# Tuning a helical minibinder against a PTS EIIB protein

The starting design was a 65-residue minibinder that laid two helices against a PTS EIIB type-3 domain-containing protein from Coprobillaceae.

Target sequence: MNLLKILICCGGGFSSSYVTTRMQKQIKENHLENQVQIDFSPFSLMHEVIDQYDVVMCCPHLLMEIKLHFKDTGVPLYVLPPRMYGLMKLTEIVDDAKGVIDIYKQTKQNPVYFPGEENILRVTRINSYRHTHGGKDYGDI

Starting design: SPIESLLMQMLPPLDNFYFFLSKLARRLEKKKGGEREARIVERMMSRLEREAEEIKEEMERFEEQ

Computed backbone of the complex, before any changes:
């Protein structure tokens, strides 16, 4: 019943603002306003708003910055597979967001990775982890 | 559309470039005598903002239904 709050992050806010607008349109078209909220921020301003969100989903180009300068945020950070970021399909983003939150709750790992995807830039899937693996949970590959 | 997809691929590199320009500008502002160069970098950042907006406007024109 709780509203899922997702923050999309990129380096300058250029791509994240566009993809957020596209997903907000999908939220409205599918009548999901009471279930999911998606906003964006440039990475440099993330600290100012991050506590308002359940998960931060980051553009792939932020991977090295996150790995080198990670601070404990208390909110899971997740780098999206490159092709998912480029396609911005709402249902897939939301399903991955839920999976990331679950992994974070269970492991406190941050940034979060799905099993076997620790080298995220080589991951080629365009759909969520669960949808790509036939609906299976994170341990059943 | 193929055109919108290509334009979308241009935005993340601009985000990355902008991010590093912002870090450079901050370091130059903290360096004694670096204020002039910081202003130059900030003007580059402003130009990127305008280019990104133009790209997004073009993406909207070619958006698939």
């Amino acid at each position: 019943m709780n509203l899922l709050k997702i923050l999309i992050c990129c380096g300058g806010g250029f791509s994240s603002s566009y993809v957020t607008t596209r997903m907000q349109k999908q939220i409205k078209e599918n009548h999901l306003e009471n279930q999911v909220q998606i906003d964006f921020s440039p990475f440099s301003l993330m600290h100012e708003v991050i506590d308002q969100y359940d998960v931060v989903m980051c553009c792939p180009h932020l991977l090295m910055e996150i790995k080198l300068h990670f601070k404990d945020t208390g909110v899971p950070l997740y780098v999206l597979p490159p092709r998912m970021y480029g396609l911005m399909k709402l249902t897939e983003i939301v399903d991955d967001a839920k999976g990331v939150i679950d992994i974070y709750k269970q492991t406190k790992q941050n940034p979060v990775y799905f099993p076997g995807e620790e080298n995220i830039l080589r991951v080629t899937r365009i759909n969520s982890y669960r949808h790509t693996h036939g609906g299976k949970d994170y341990g059943d590959i | 559309s193929p055109i919108e997809s290509l334009l979308m691929q241009m935005l993340p590199p601009l985000d990355n470039f902008y991010f590093f320009l912002s870090k450079l500008a901050r370091r130059l502002e903290k360096k004694k005598g670096g204020e002039r160069e910081a202003r130059i970098v900030e003007r580059m950042m402003s130009r990127l903002e305008r280019e990104a907006e133009e790209i997004k406007e073009e993406m909207e024109r070619f958006e698939e239904q």

The binder's first helix crossed the target's G11–G13 loop, where binder D15 hydrogen-bonded to the backbone from G12 to S15. Both helices surrounded target F14, and the second ran on past target Y18 and R22. All structures and binding effects described here were predicted by computer, not measured in a laboratory.

## Round 1: E4S and L11S

Serine replaced binder E4, which hydrogen-bonded to target Y18 and formed a salt bridge with R22, and binder L11, which lay against target F14 and S15. Predicted binding fell sharply, and the variant could not be placed reliably. Serine was probably too short to preserve those contacts, though either change could have been responsible.

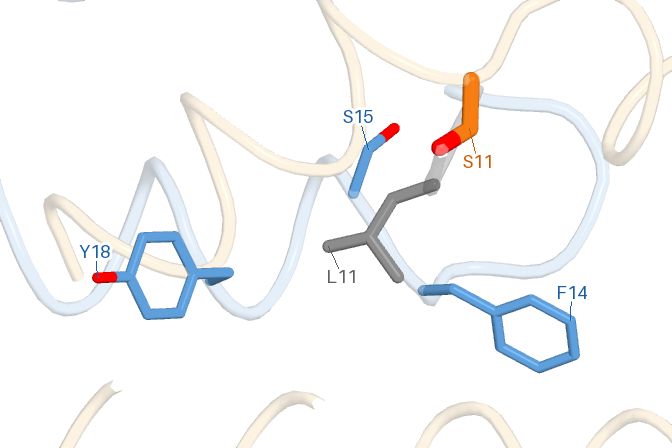
L11S is overlaid on the earlier pose near target F14, S15 and Y18, with the old side chain gray, the new one orange and target residues blue. Only one of the repeated predictions is pictured each time, with dashes for its possible hydrogen bonds; the discussion ignores those that don't recur across predictions.

## Round 2: Y18R and F19Y

Binder Y18 rested on target G12 and F14, while binder F19 met target G11, F43 and E65. Changing them to arginine and tyrosine greatly reduced predicted binding. No dependable pose emerged. Tyrosine only added a hydroxyl, so losing the ring at position 18 was the likelier cause.

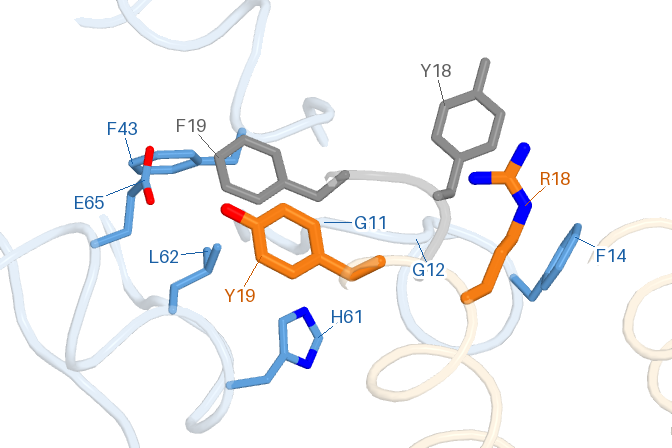
Y18R and F19Y are shown with target G12, F14, F43 and E65.

## Round 3: K56L

Binder K56, which hydrogen-bonded to target S17 and lay along target Y18, became leucine. This change alone left predicted binding much weaker and the pose uncertain. Lysine probably suited the site because it offered both a flexible chain for the ring and an amine for the serine, whereas leucine's side chain cannot hydrogen-bond.

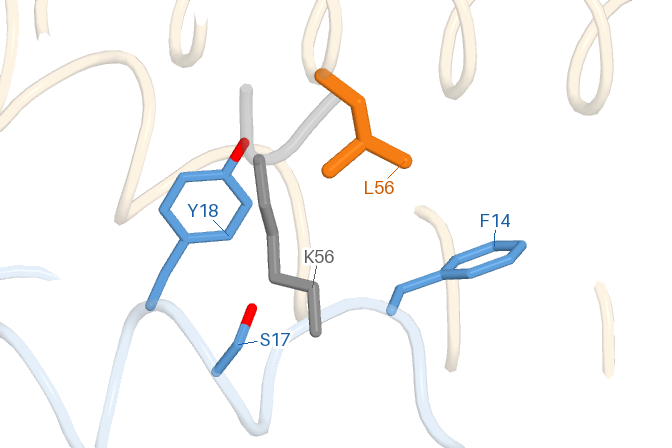
K56L is shown beside target F14, S17 and Y18.

## Round 4: N16F, Y18Q and E63D

Before these changes, binder N16 touched target H61, binder Y18 covered target G12 and F14, and binder E63 formed salt bridges with target R22 and K25. Predicted binding dropped steeply. Without a trustworthy pose the cause remained open, although removing the ring at binder position 18 was again a suspect.

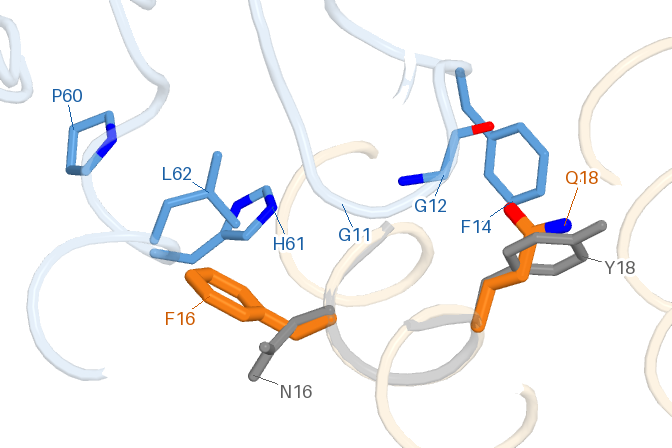
Y18Q and N16F are overlaid on the earlier pose near target G12, F14 and H61.

## Round 5: F19K

Lysine took the place of binder F19, the ring against target G11, F43 and E65. The result was a large loss of predicted binding, with no convincing placement. Although lysine might have paired with E65, a flat ring against the glycine and phenylalanine apparently mattered more.

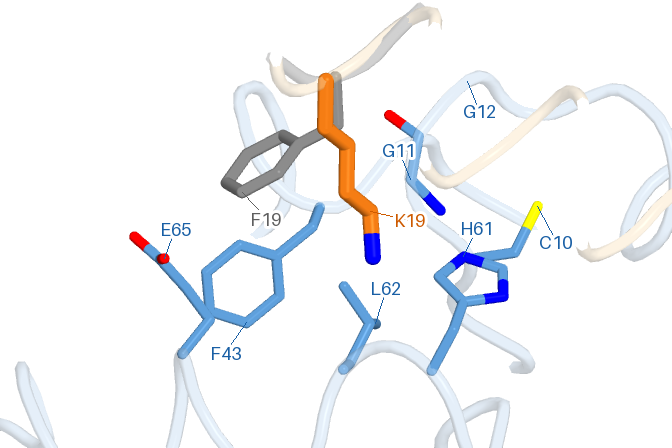
F19K is overlaid on the earlier pose among target G11, F43 and E65.

## Round 6: M8F

Binder M8, which only grazed target S15, Y18, V19, Y85 and G86, became phenylalanine. Predicted binding improved, making this the best design so far. The ring settled against target S15, Y18, V19, Y85 and M88, while binder E63 stopped packing against target R22. A broad, rigid side chain probably filled this largely hydrophobic patch better than methionine had.

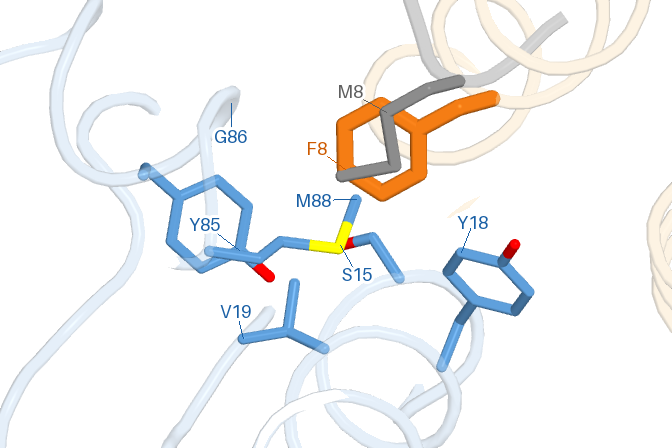
M8F is shown among target S15, Y18, V19, Y85 and M88.

## Round 7: F8K, E49D and A52W

The newly placed binder F8 became lysine, while binder E49 and A52, both against target F14, became aspartate and tryptophan. Predicted binding was greatly reduced, and the pose was unresolved. A charge in the hydrophobic patch or crowding around F14 could each have explained the loss.

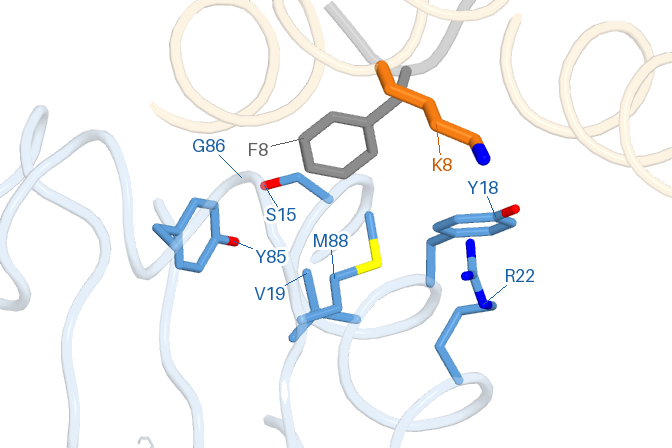
F8K is overlaid on the earlier pose near target Y18, V19, Y85 and M88.

## Round 8: D15H and A52L

Histidine replaced binder D15, the hydrogen-bonding partner of the target's glycine loop, and leucine replaced binder A52 beside target F14. The pair cut predicted binding severely and gave no reliable pose. Backbone NH groups at the start of a helix, as here, tend to favor a small anion, which histidine could not supply. The larger leucine may also have crowded F14.

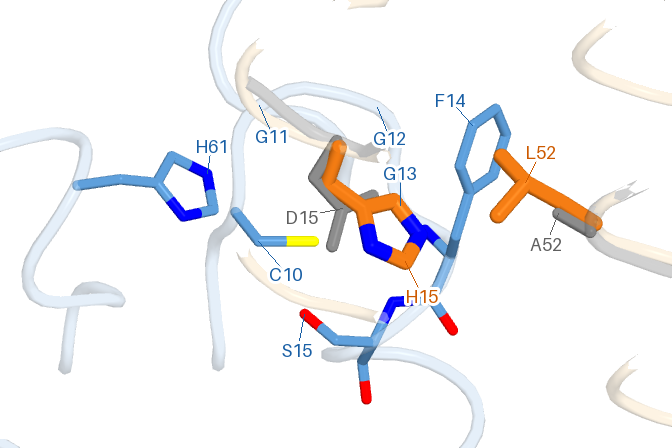
D15H and A52L are overlaid on the earlier pose beside target C10 through S15.

## Round 9: P12D and M59Q

Binder P12, which touched target S15, became aspartate, and binder M59, which leaned on target Y18, became glutamine. Predicted binding fell far below that of the best design so far. Placement was uncertain, but a second carboxylate near binder D15 or poorer hydrophobic cover for the target tyrosine might have contributed.

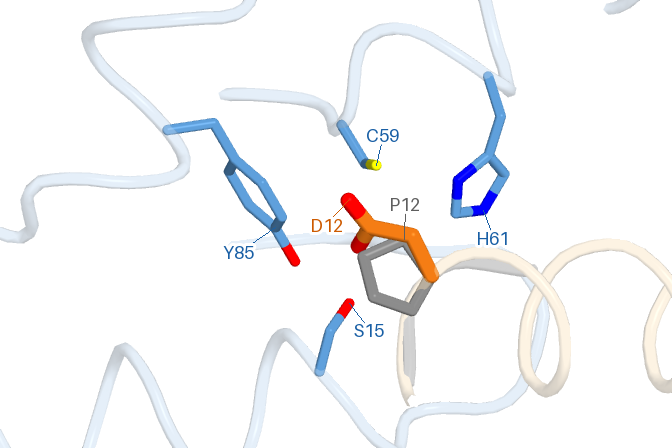
P12D is overlaid on the earlier pose near target S15, H61 and Y85.

## Round 10: F19H and R26Y

Histidine replaced binder F19 against target G11, F43 and E65, and tyrosine replaced binder R26, which just brushed target S44. Predicted binding was essentially unchanged, and neither change was kept. H19 retained the phenylalanine's partners, while Y26 made no lasting contact. Unlike lysine, another flat ring seemed able to serve at position 19.

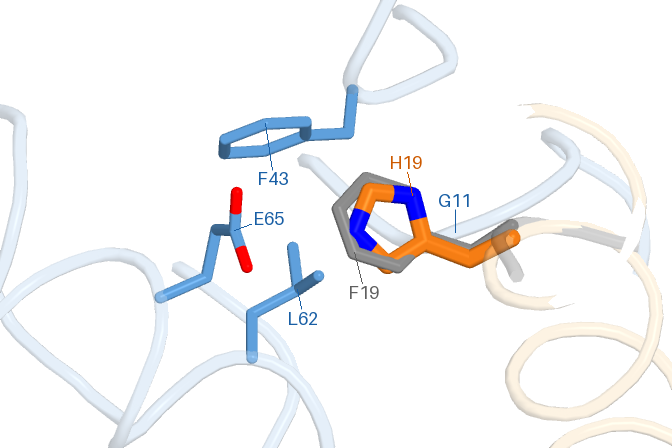
F19H is shown with target G11, F43, L62 and E65.

## Round 11: L14V, N16E and F19R

This round altered binder L14 beside target F14, binder N16 beside target H61, and binder F19 beside target G11, F43 and E65. A steep decline in predicted binding followed, with no settled pose. Arginine at position 19 echoed the earlier lysine, though the other two changes could have added to the loss.

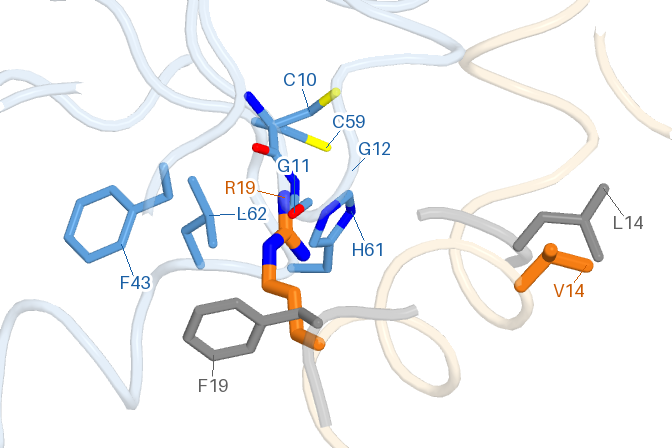
F19R and L14V are overlaid on the earlier pose near target G11, G12, F43 and H61.

## Round 12: P12Q, N16D and E42K

Binder P12 lay against target S15 and binder N16 against target H61, while binder E42 had no stable contact. Together the changes improved predicted binding, and all three were carried forward with F8.

Q12 and D16 both packed against target H61, and D16 also hydrogen-bonded to it. Binder D15 gave up its H61 contact but gained a backbone-to-backbone hydrogen bond with target G12, and binder E63 packed against target R22 again. Better engagement of the histidine and loop was a plausible reason, although no change was tested alone.

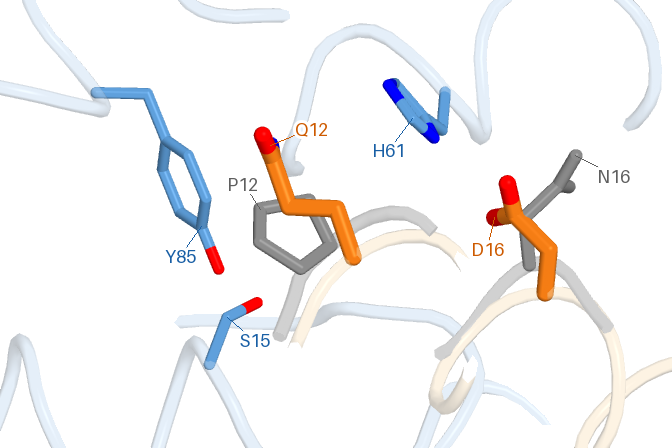
P12Q and N16D are shown with target S15, H61 and Y85.

## Round 13: E4Y and D15M

Tyrosine replaced binder E4, the partner of target Y18 and R22, and methionine replaced binder D15 at the glycine loop. Predicted binding was sharply reduced, and no credible placement remained. Methionine could not reproduce the carboxylate's hydrogen-bond network, so, as in round 8, losing D15 was the leading explanation.

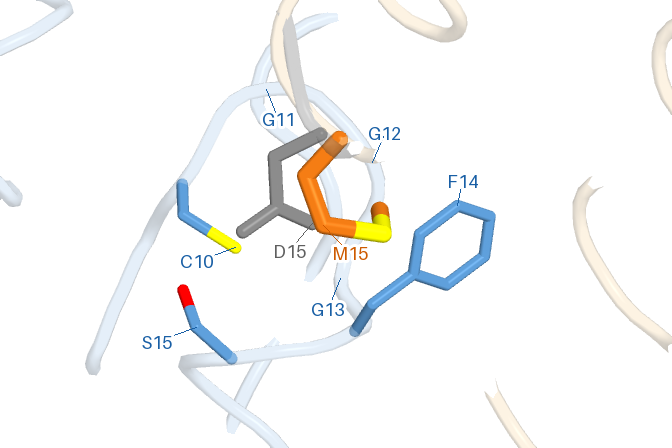
D15M is overlaid on the earlier pose beside target C10 through S15.

## Round 14: E4V and F19Y

Binder E4, still paired with target Y18 and R22, became valine, and binder F19, against target G11, F43 and E65, became tyrosine. Predicted binding rose, and this became the best design so far.

Y19 kept the ring's contacts, reached target S44 and hydrogen-bonded to target E65. V4 only skimmed target Y18, which now hydrogen-bonded to binder E63. The added hydroxyl may have driven the gain, but it was not isolated. In hindsight, the result pointed toward L11S in round 1 and Y18R in round 2 as the costly changes.

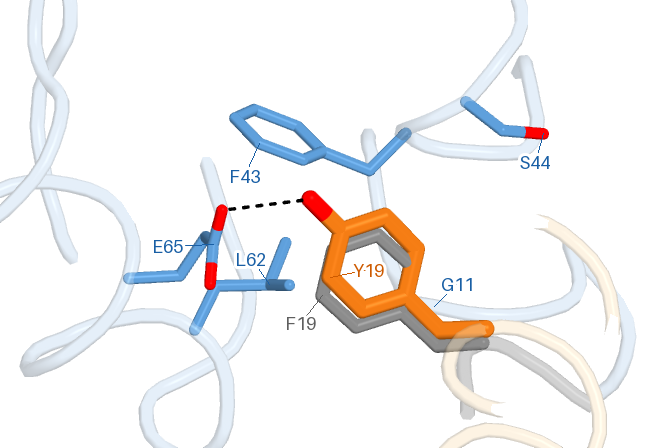
F19Y is shown with target G11, F43, S44 and E65.

## Round 15: Y18M and M59A

Binder Y18, over target G12 and F14, became methionine, and binder M59, against target Y18, became alanine. Predicted binding suffered a large reduction. Both new residues kept the old partners, and binder F8 and Q12 even gained contacts, but binder D16 lost its hydrogen bond to target H61. These shifts did not readily explain so large a drop; the smaller side chains may have buried less surface.

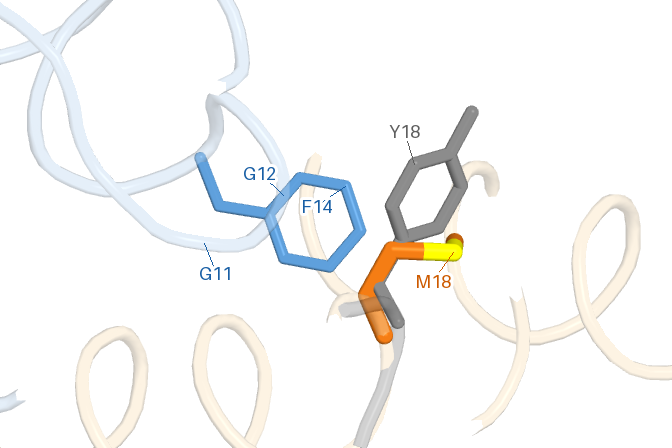
Binder Y18M is shown beside target G11, G12 and F14.

## Round 16: D16R and M59A

Arginine replaced binder D16, which hydrogen-bonded to target H61, and alanine again replaced binder M59 beside target Y18. Predicted binding was reduced, though less severely than in round 15. R16 touched H61 without the hydrogen bond, A59 still met the tyrosine, and binder D15 shifted its packing from target G12 to H61. The missing bond or the smaller alanine could have been responsible. Since both rounds shared M59A, Y18M appeared costlier than D16R.

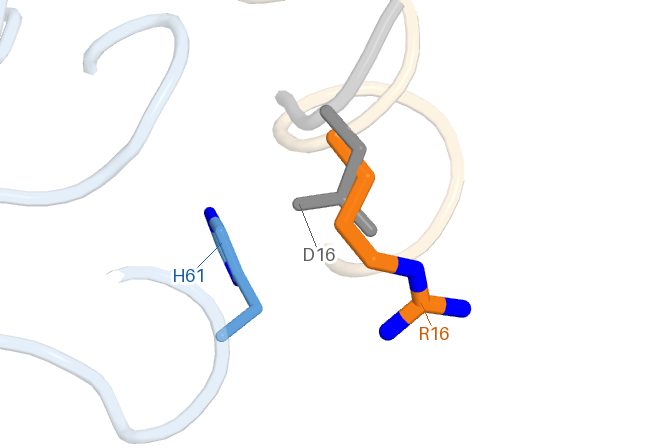
D16R is shown beside target H61.

## Round 17: V4M, F8E and K56H

Binder V4 lightly touched target Y18, binder F8 sat against target S15, Y18, V19 and Y85, and binder K56 bridged target S17 and Y18. Changing all three greatly weakened predicted binding and left the pose undetermined. Likely causes were a charge in the hydrophobic patch, as in round 7, and the loss of lysine's reach, as in round 3.

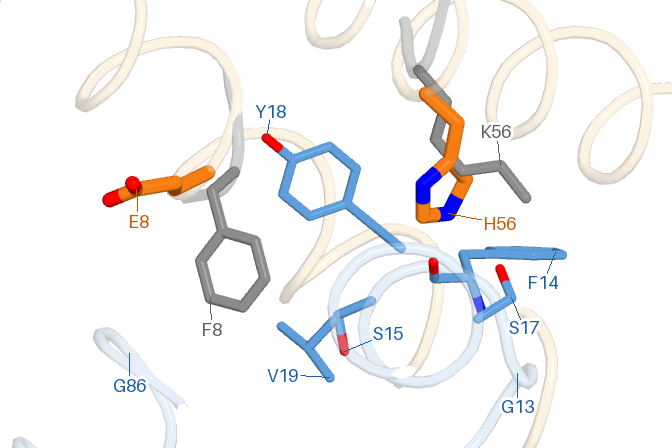
K56H and F8E are overlaid on the earlier pose near target S15, S17, Y18 and V19.

## The resulting design

The best design overall came from round 14 and carried E4V, M8F, P12Q, N16D, F19Y and E42K. Its predicted binding was greatly improved over the start, and its interface was modelled with confidence.

Final design: SPIVSLLFQMLQPLDDFYYFLSKLARRLEKKKGGEREARIVKRMMSRLEREAEEIKEEMERFEEQ

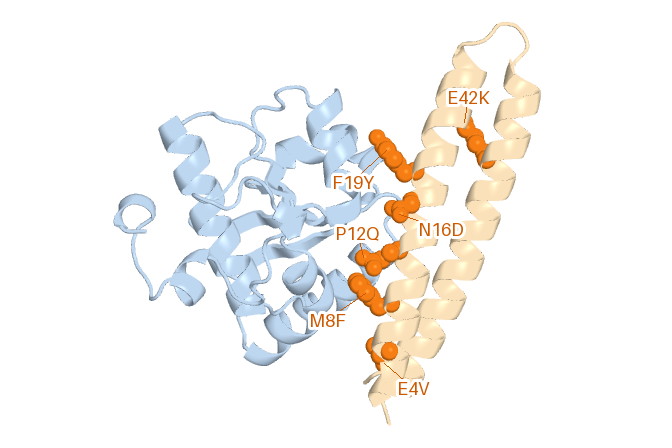
The final complex is shown with the target pale blue, the binder pale orange and the side chains that differ from the start as orange spheres.

## What this target wants from a binder

The predictions favored aspartate at binder position 15, hydrogen-bonded to the target's glycine loop, with binder L11, L14, Y18, L48, E49 and A52 enclosing target F14. They also favored a ring on either side. Phenylalanine at binder position 8, against target V19 and Y85, was the only gain traced to a single change. At binder position 19, phenylalanine, histidine and tyrosine all fitted, with tyrosine adding a hydrogen bond to target E65.

Around this core, the favored design placed Q12 and D16 against target H61, K56 within hydrogen-bonding reach of target S17, and M59 against target Y18. The salt bridge from binder position 4 was dispensable.

The clearest changes to avoid were F19K and K56L, each of which sharply reduced predicted binding on its own. With less certainty, because the changes came in combinations, the predictions also disfavored replacing binder D15, putting a charge at position 8, removing the ring at 18, shrinking L11 or M59, and enlarging A52.